The target was monoamine oxidase from Paracoccaceae.

Target sequence: MSLFYEDVQTGASYTTPVHRITETDIADFCRLTRDHHPLHTDAAYARGAGFPGLIAHGLYGLALMEGLKTELHLYDESSIASLGWDKVRFRTPLLANDIVHVEMDFVAKRESRGRGVVTEAVRLMRGADVVMDAEHVSLIRIRG

Starting nanobody, numbered sequentially along the chain: EVQLVESGGGLVQAGGSLRLSCVASGITISGNNMAWYRQPPGNERDWVATISDVFTLYADSVKGRFTVSRDNAKNTLYLQMNSLEPEDTATYYCWDAKNKIWGQGTLVTVSS

The predicted pose of the binder on its target:
């Protein structure tokens, strides 16, 4: 069901299915972004830095939060644009083989120039641990 | 002399607790990524936990039971181990990632 501005309920919460982060995913992100830091490419280097193995980029976690949210199909017919991300905090490293999911809440909405501006509180979770969190601002259609 | 010295190991009953210490000399651990590893008898050295100035991270097998911490004034890394299980039996080592040095290890034996 696609949510238009009127359908958004402040305080409503959503949870995605789980997703396992793979070394292939991390390598693809290195290729796409050109960030080949050895923490992401060399397991021995990462272990030398005190990690159990390869770590994912913090920005991969941010991108994944949005990707997993889109699988909830909340805005398929209503989305106009993403207006940005605020208050991004990387709390713990994201590791290869982590099993994660996204939790999000609608925290505010306002009408602006005939369109809806929706603020989402978004968290990337590893079990009960918060790996990172942010606010996402979506621009969506008003049904009318 | 530059070294890391672990202590606090011993024999403990399942369900019990131990606190391991790793005292650094000749180097300062403040600001370094420090880690605990363990080597079960006849097995490879496994990662247990990492501490930095900004985060802590735990292996799934110890999460909720073990707590890593450090006291920069005493130049000492700690591992508080609660609800110990026989599979926690291992020699425990501390690791300083900046200086690339291991401690000598301290043996923990958990009996059922």
């Amino acid at each position: 069901m696609s949510l238009f501005y009127e359908d958004v309920q402040t305080g409503a919460s959503y949870t995605t299915p789980v997703h396992r982060i793979t070394e292939t995913d991390i390598a693809d992100f290195c290729r796409l972004t050109r960030d080949h830091h050895p923490l992401h490419t060399d397991a021995a280097y990462a272990r030398g830095a005190g990690f159990p193995g390869l770590i994912a980029h913090g920005l991969y976690g941010l991108a994944l939060m949005e990707g997993l949210k889109t699988e909830l199909h909340l805005y398929d017919e209503s989305s106009i644009a993403s207006l940005g991300w605020d208050k991004v905090r990387f709390r713990t490293p994201l590791l290869a083989n982590d099993i994660v999911h996204v939790e999000m809440d609608f925290v505010a909405k306002r009408e602006s120039r005939g369109r809806g501006v929706v603020t989402e509180a978004v968290r990337l979770m590893r079990g009960a641990d918060v790996v990172m969190d942010a606010e996402h601002v979506s621009l969506i259609r008003i049904r009318g | 002399e530059v070294q890391l010295v672990e202590s606090g190991g011993g024999l403990v009953q399942a369900g019990g607790s131990l606190r391991l210490s790793c005292v650094a000399s000749g180097i300062t651990i403040s600001g370094n990524n420090m880690a605990w590893y363990r080597q079960p008898p006849g097995n490879e050295r496994d990662w247990v936990a990492t501490i930095s100035d900004v985060f802590t991270l735990y292996a799934d097998s110890v999460k909720g039971r073990f707590t890593v911490s450090r006291d920069n004034a005493k130049n000492t890394l700690y591992l508080q181990m609660n609800s110990l299980e026989p599979e926690d039996t291992a020699t425990y080592y501390c690791w300083d990632a900046k200086n690339k040095i291991w401690g000598q290890g301290t043996l923990v034996t958990v009996s059922s």

All complexes described here were modeled, so every binding outcome is a prediction rather than a measurement.

In the first round, S52→G + F55→W was predicted to improve binding. In the binder's CDR2, F55 had rested against target F51 and P93, and the larger tryptophan kept both while also reaching T92. Binder position 52 made no lasting contact as serine or glycine. The broader ring plausibly covered more nonpolar surface, though the two mutations were not tested apart. This design became the template, the running best against which new variants were compared.

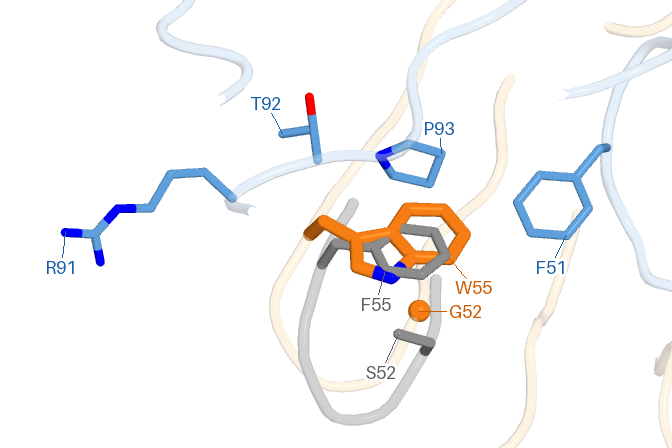
S52→G + F55→W near target F51, T92 and P93, with old side chains in gray, new ones in orange and target residues in blue. Only one of the repeated predictions is pictured each time, with dashes for its possible hydrogen bonds; only those that persist from model to model count as bonds in the text.

W55→F + L57→I underperformed the template in silico. The restored phenylalanine still met target F51, T92 and P93, so reaching T92 did not require tryptophan. Binder L57, also in CDR2, had lain against target F51, P93 and L95, but isoleucine lost P93. A smaller ring and a differently branched neighbor may have fitted this patch less closely. Neither mutation was kept.

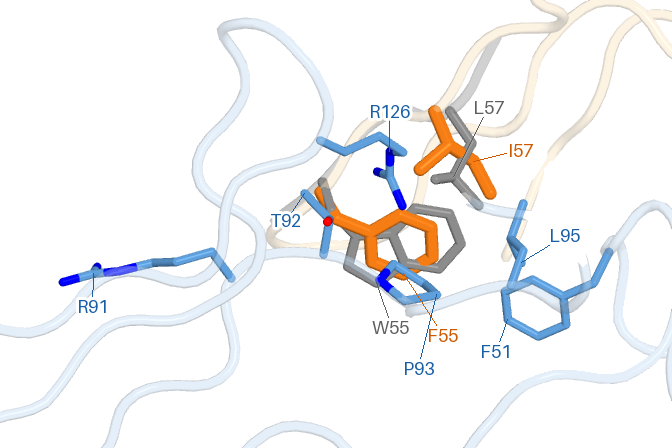
W55→F + L57→I beside target F51, T92, P93 and L95.

T50→I + K100→Y was expected to be a much weaker binder and was discarded. In the template, binder T50 in CDR2 and K100 in CDR3 formed hydrogen bonds to the backbone of target G50 and G48, respectively. Isoleucine has no hydroxyl, and tyrosine lacks lysine's flexible reach, so both bonds may have been at risk. The variant could not be placed reliably on the target, leaving its contacts unknown.

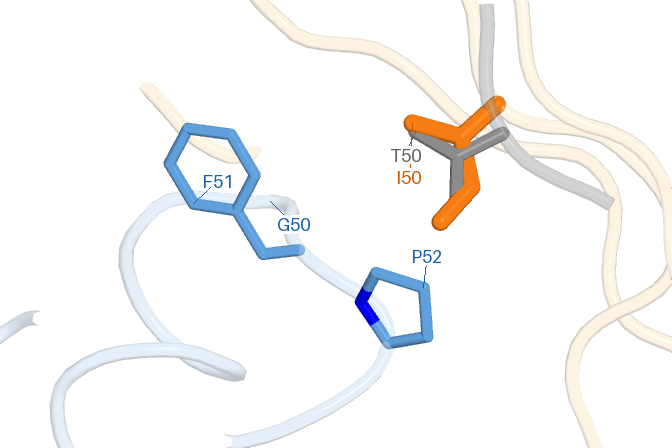
T50→I next to target G50, F51 and P52.

N33→G + W95→F was predicted to be severely damaging, and the template stood. Binder N33 in CDR1 had hydrogen-bonded to the backbone of target A49, while W95 in CDR3 only grazed target R47, G48 and G50. No dependable complex emerged, but both mutations removed side-chain hydrogen-bond donors, a possible cost beside exposed backbone.

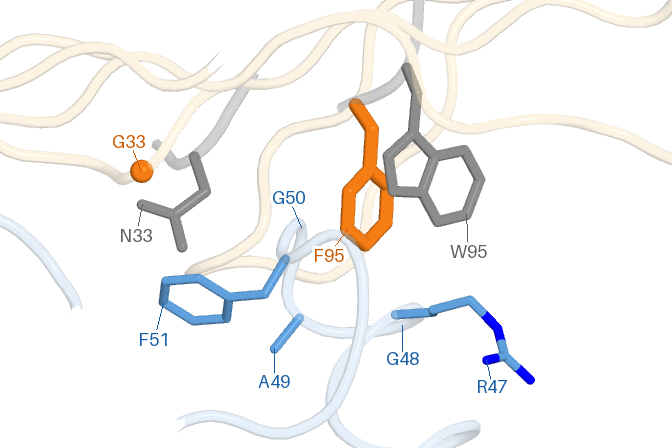
N33→G + W95→F along target R47 through F51.

W55→E + A97→L also underperformed by a wide margin in silico and was dropped. Glutamate put a charge where the binder's ring had covered target F51, T92 and P93. Leucine added bulk in CDR3, where the small A97 had sat against target A49. Either could have disturbed the fit, but the modeled arrangement was too uncertain to show how.

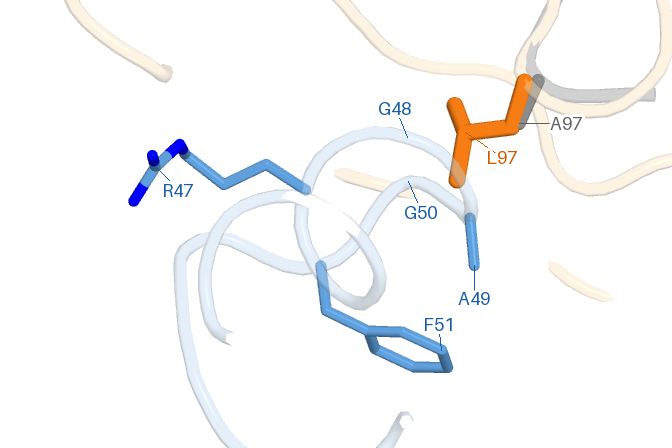
A97→L near target R47 through F51, with the variant overlaid on the earlier design's pose.

With N33→K + W95→Q, binding was predicted to be strongly impaired, and the template was unchanged. Lysine may have been too long to reproduce the bond from binder N33 to target A49, and glutamine gave up the aromatic surface near target G48. Again there was no trustworthy complex to inspect.

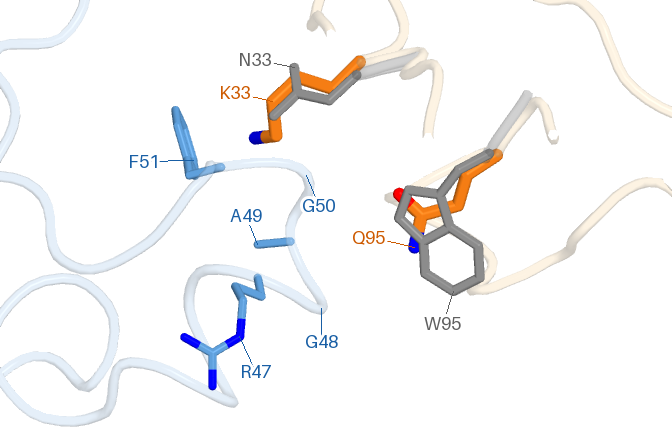
N33→K + W95→Q facing target R47 through F51.

T56→V + L57→F was expected to bind far more weakly and was set aside. Binder T56 in CDR2 had only brushed target T92, whereas L57 nestled among target F51, P93 and L95. A rigid ring might not suit the leucine's space, although the variant's placement remained unresolved.

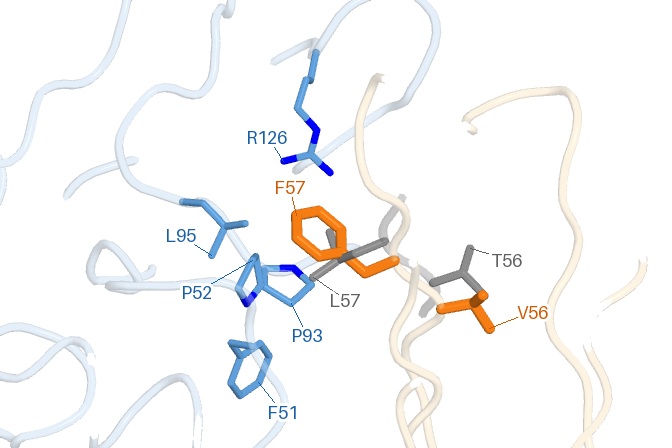
T56→V + L57→F near target F51, P52, P93, L95 and R126.

T50→V + L57→A was predicted to be highly damaging. Valine resembles threonine without the hydroxyl, and it touched target G50 and F51 but lost the hydrogen bond to G50. Binder framework residue W47 bonded to that backbone instead. Alanine kept only a faint contact with target P93, and binder W55 lost target T92. The replacement bond apparently could not offset these losses, and the pair was rejected.

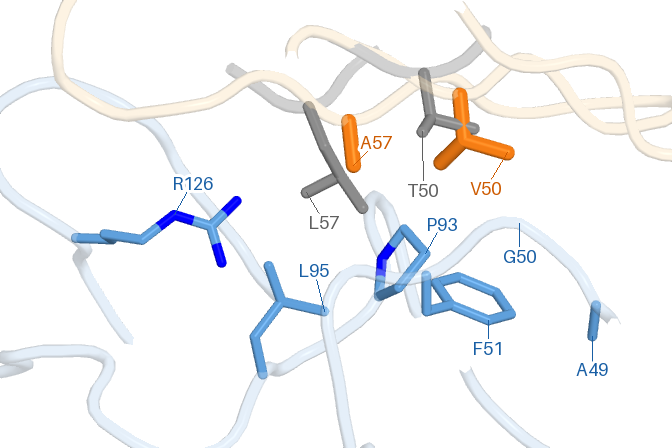
T50→V + L57→A beside target G50, F51, P93 and L95.

L57→A + A97→V fell far short of the template in silico, with no credible bound arrangement, and was not retained. Shortening binder L57 probably left its nonpolar patch uncovered, as in the previous round, while valine may have crowded target A49.

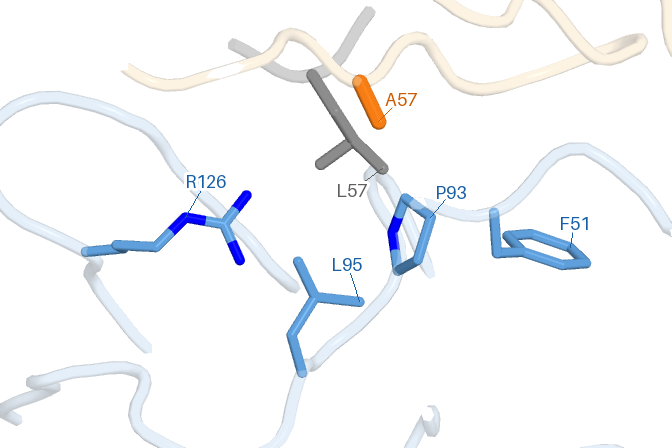
L57→A opposite target F51, P93, L95 and R126.

T50→P + L57→F was predicted to impair binding sharply, leaving the template in place. Proline, which cannot donate a hydrogen bond, lost target G50 and leaned on P52 instead. Phenylalanine kept target P93 and L95 and added P52 and R126, but lost F51. The new contacts seemingly did not replace the backbone bond and the original fit.

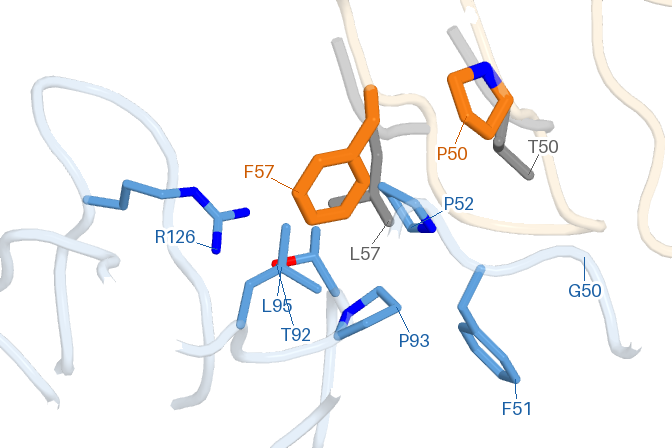
T50→P + L57→F among target G50, F51, P52, P93, L95 and R126.

W95→Y + A97→G was predicted to be advantageous and became the new template. Where binder W95 had made only glancing contacts, tyrosine settled against target G48 and G50 and hydrogen-bonded to the G48 backbone. Glycine traded alanine's contact with target A49 for light touches along G48, A49 and G50. Binder K100 also came to rest against target G48, while L57 lost target F51. A slimmer ring with a hydroxyl, together with the room left by glycine, may have let CDR3 approach more closely.

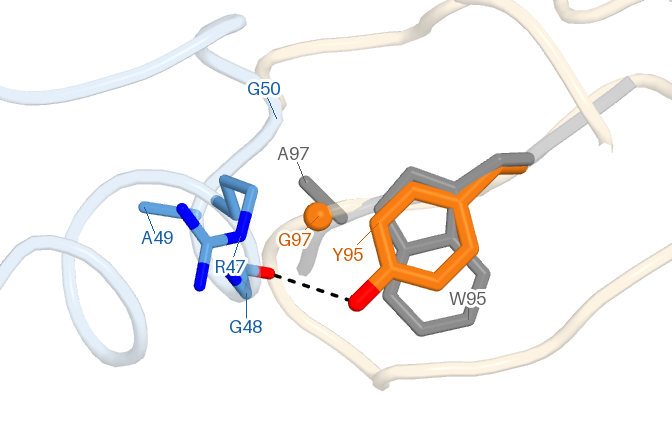
W95→Y + A97→G alongside target R47, G48, A49 and G50.

L57→F + K100→R was expected to be a far weaker binder than this template and was discarded. Phenylalanine kept target P93 and picked up F51 and P52, but left L95. Arginine stayed against target G48 without lysine's backbone hydrogen bond, and binder Y95 lost target G50. Preserving the positive charge was evidently not enough to preserve this pair's contribution, though either mutation could have been responsible.

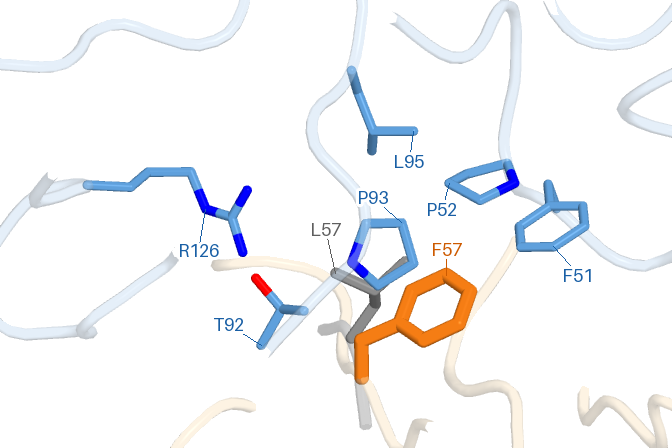
L57→F near target F51, P52, P93 and L95.

For G97→F + K100→H, the predicted effect was heavily damaging, and the template was kept. A large ring replaced the binder glycine lying along target G48 through G50, and the shorter histidine may not have reached the G48 backbone as lysine did. Both explanations were tentative, since modeling gave no reliable complex.

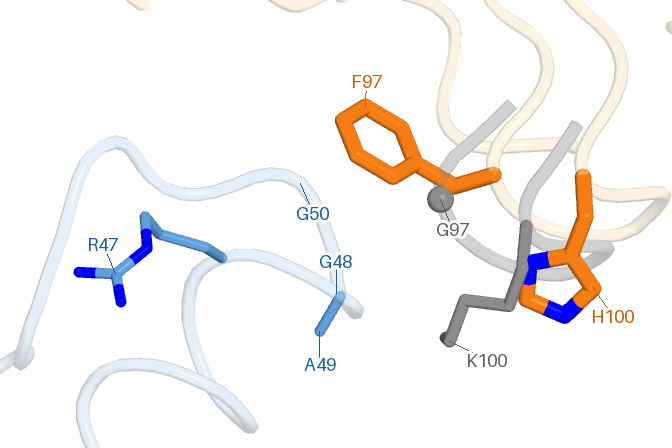
G97→F + K100→H by target R47, G48, A49 and G50.

A35→V + V54→F outperformed the template in silico and replaced it. In the binder's CDR1, A35 had scarcely reached target G50, whereas valine made firm contact there, although binder Y95 lost its own contact with G50. At CDR2 position 54, phenylalanine only skimmed target R91, just as valine had. The contacts suggested that V35 filled a small gap, but a contribution from F54 could not be excluded.

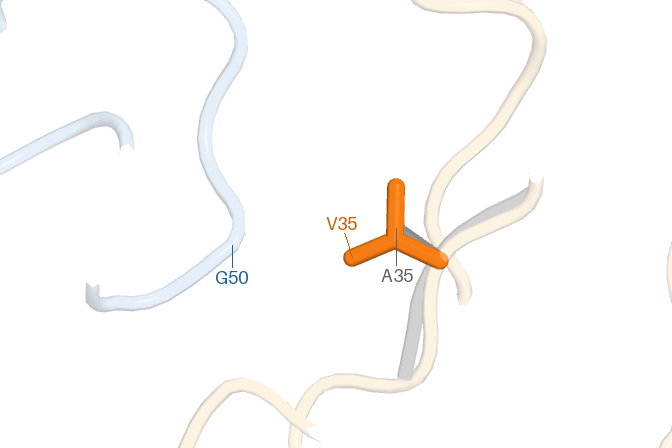
A35→V next to target G50.

N33→I + Y95→A was predicted to impair binding severely and was not adopted. Isoleucine exchanged the hydrogen bond to target A49 for contact with F51, and alanine lost tyrosine's hold on target G48. Binder K100, though unchanged, also lost its bond and contact with G48, suggesting that these neighbors supported one another. Binder L57 regained target F51, apparently to little avail.

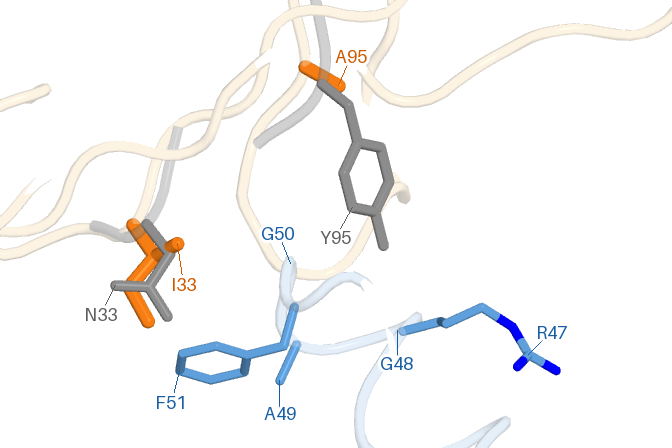
N33→I + Y95→A along target R47 through F51.

The best design overall carried A35→V + S52→G + V54→F + F55→W + W95→Y + A97→G. It was expected to be a much stronger binder than the starting nanobody, and its interface was modeled with confidence.

Final sequence: EVQLVESGGGLVQAGGSLRLSCVASGITISGNNMVWYRQPPGNERDWVATIGDFWTLYADSVKGRFTVSRDNAKNTLYLQMNSLEPEDTATYYCYDGKNKIWGQGTLVTVSS

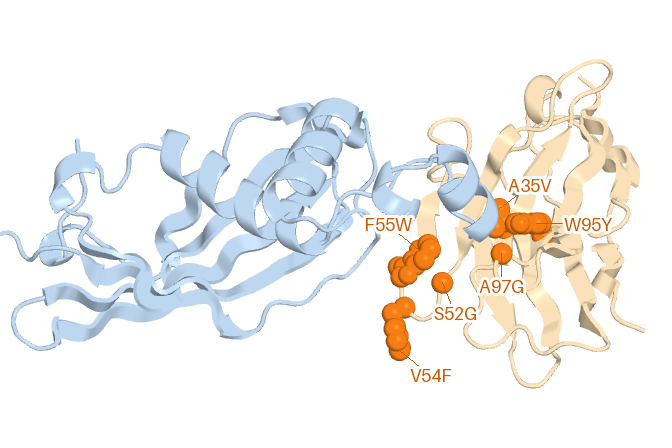
The final complex, with the target in pale blue, the binder in pale orange and side chains that differ from the start as orange spheres.

Because mutations always came in pairs, individual preferences remained inferences. The predictions favored a binder that hydrogen-bonded to the exposed backbone where a target helix gave way to a loop: binder Y95 and K100 to target G48, N33 to A49, and T50 to G50. Small residues suited the space around these bonds, with valine at binder position 35 and glycine at 97.

Next to this, the predictions favored nonpolar cover, with binder W55 over target F51, T92 and P93, binder L57 against target P93 and L95, and binder W47 against target P52. They argued against replacing the polar side chains at binder positions 33, 50 and 100, even with close relatives, and against adding bulk at 97, putting a negative charge at 55, or changing the size or branching of L57. Extra nonpolar contacts generally did not make up for lost hydrogen bonds to the target's backbone.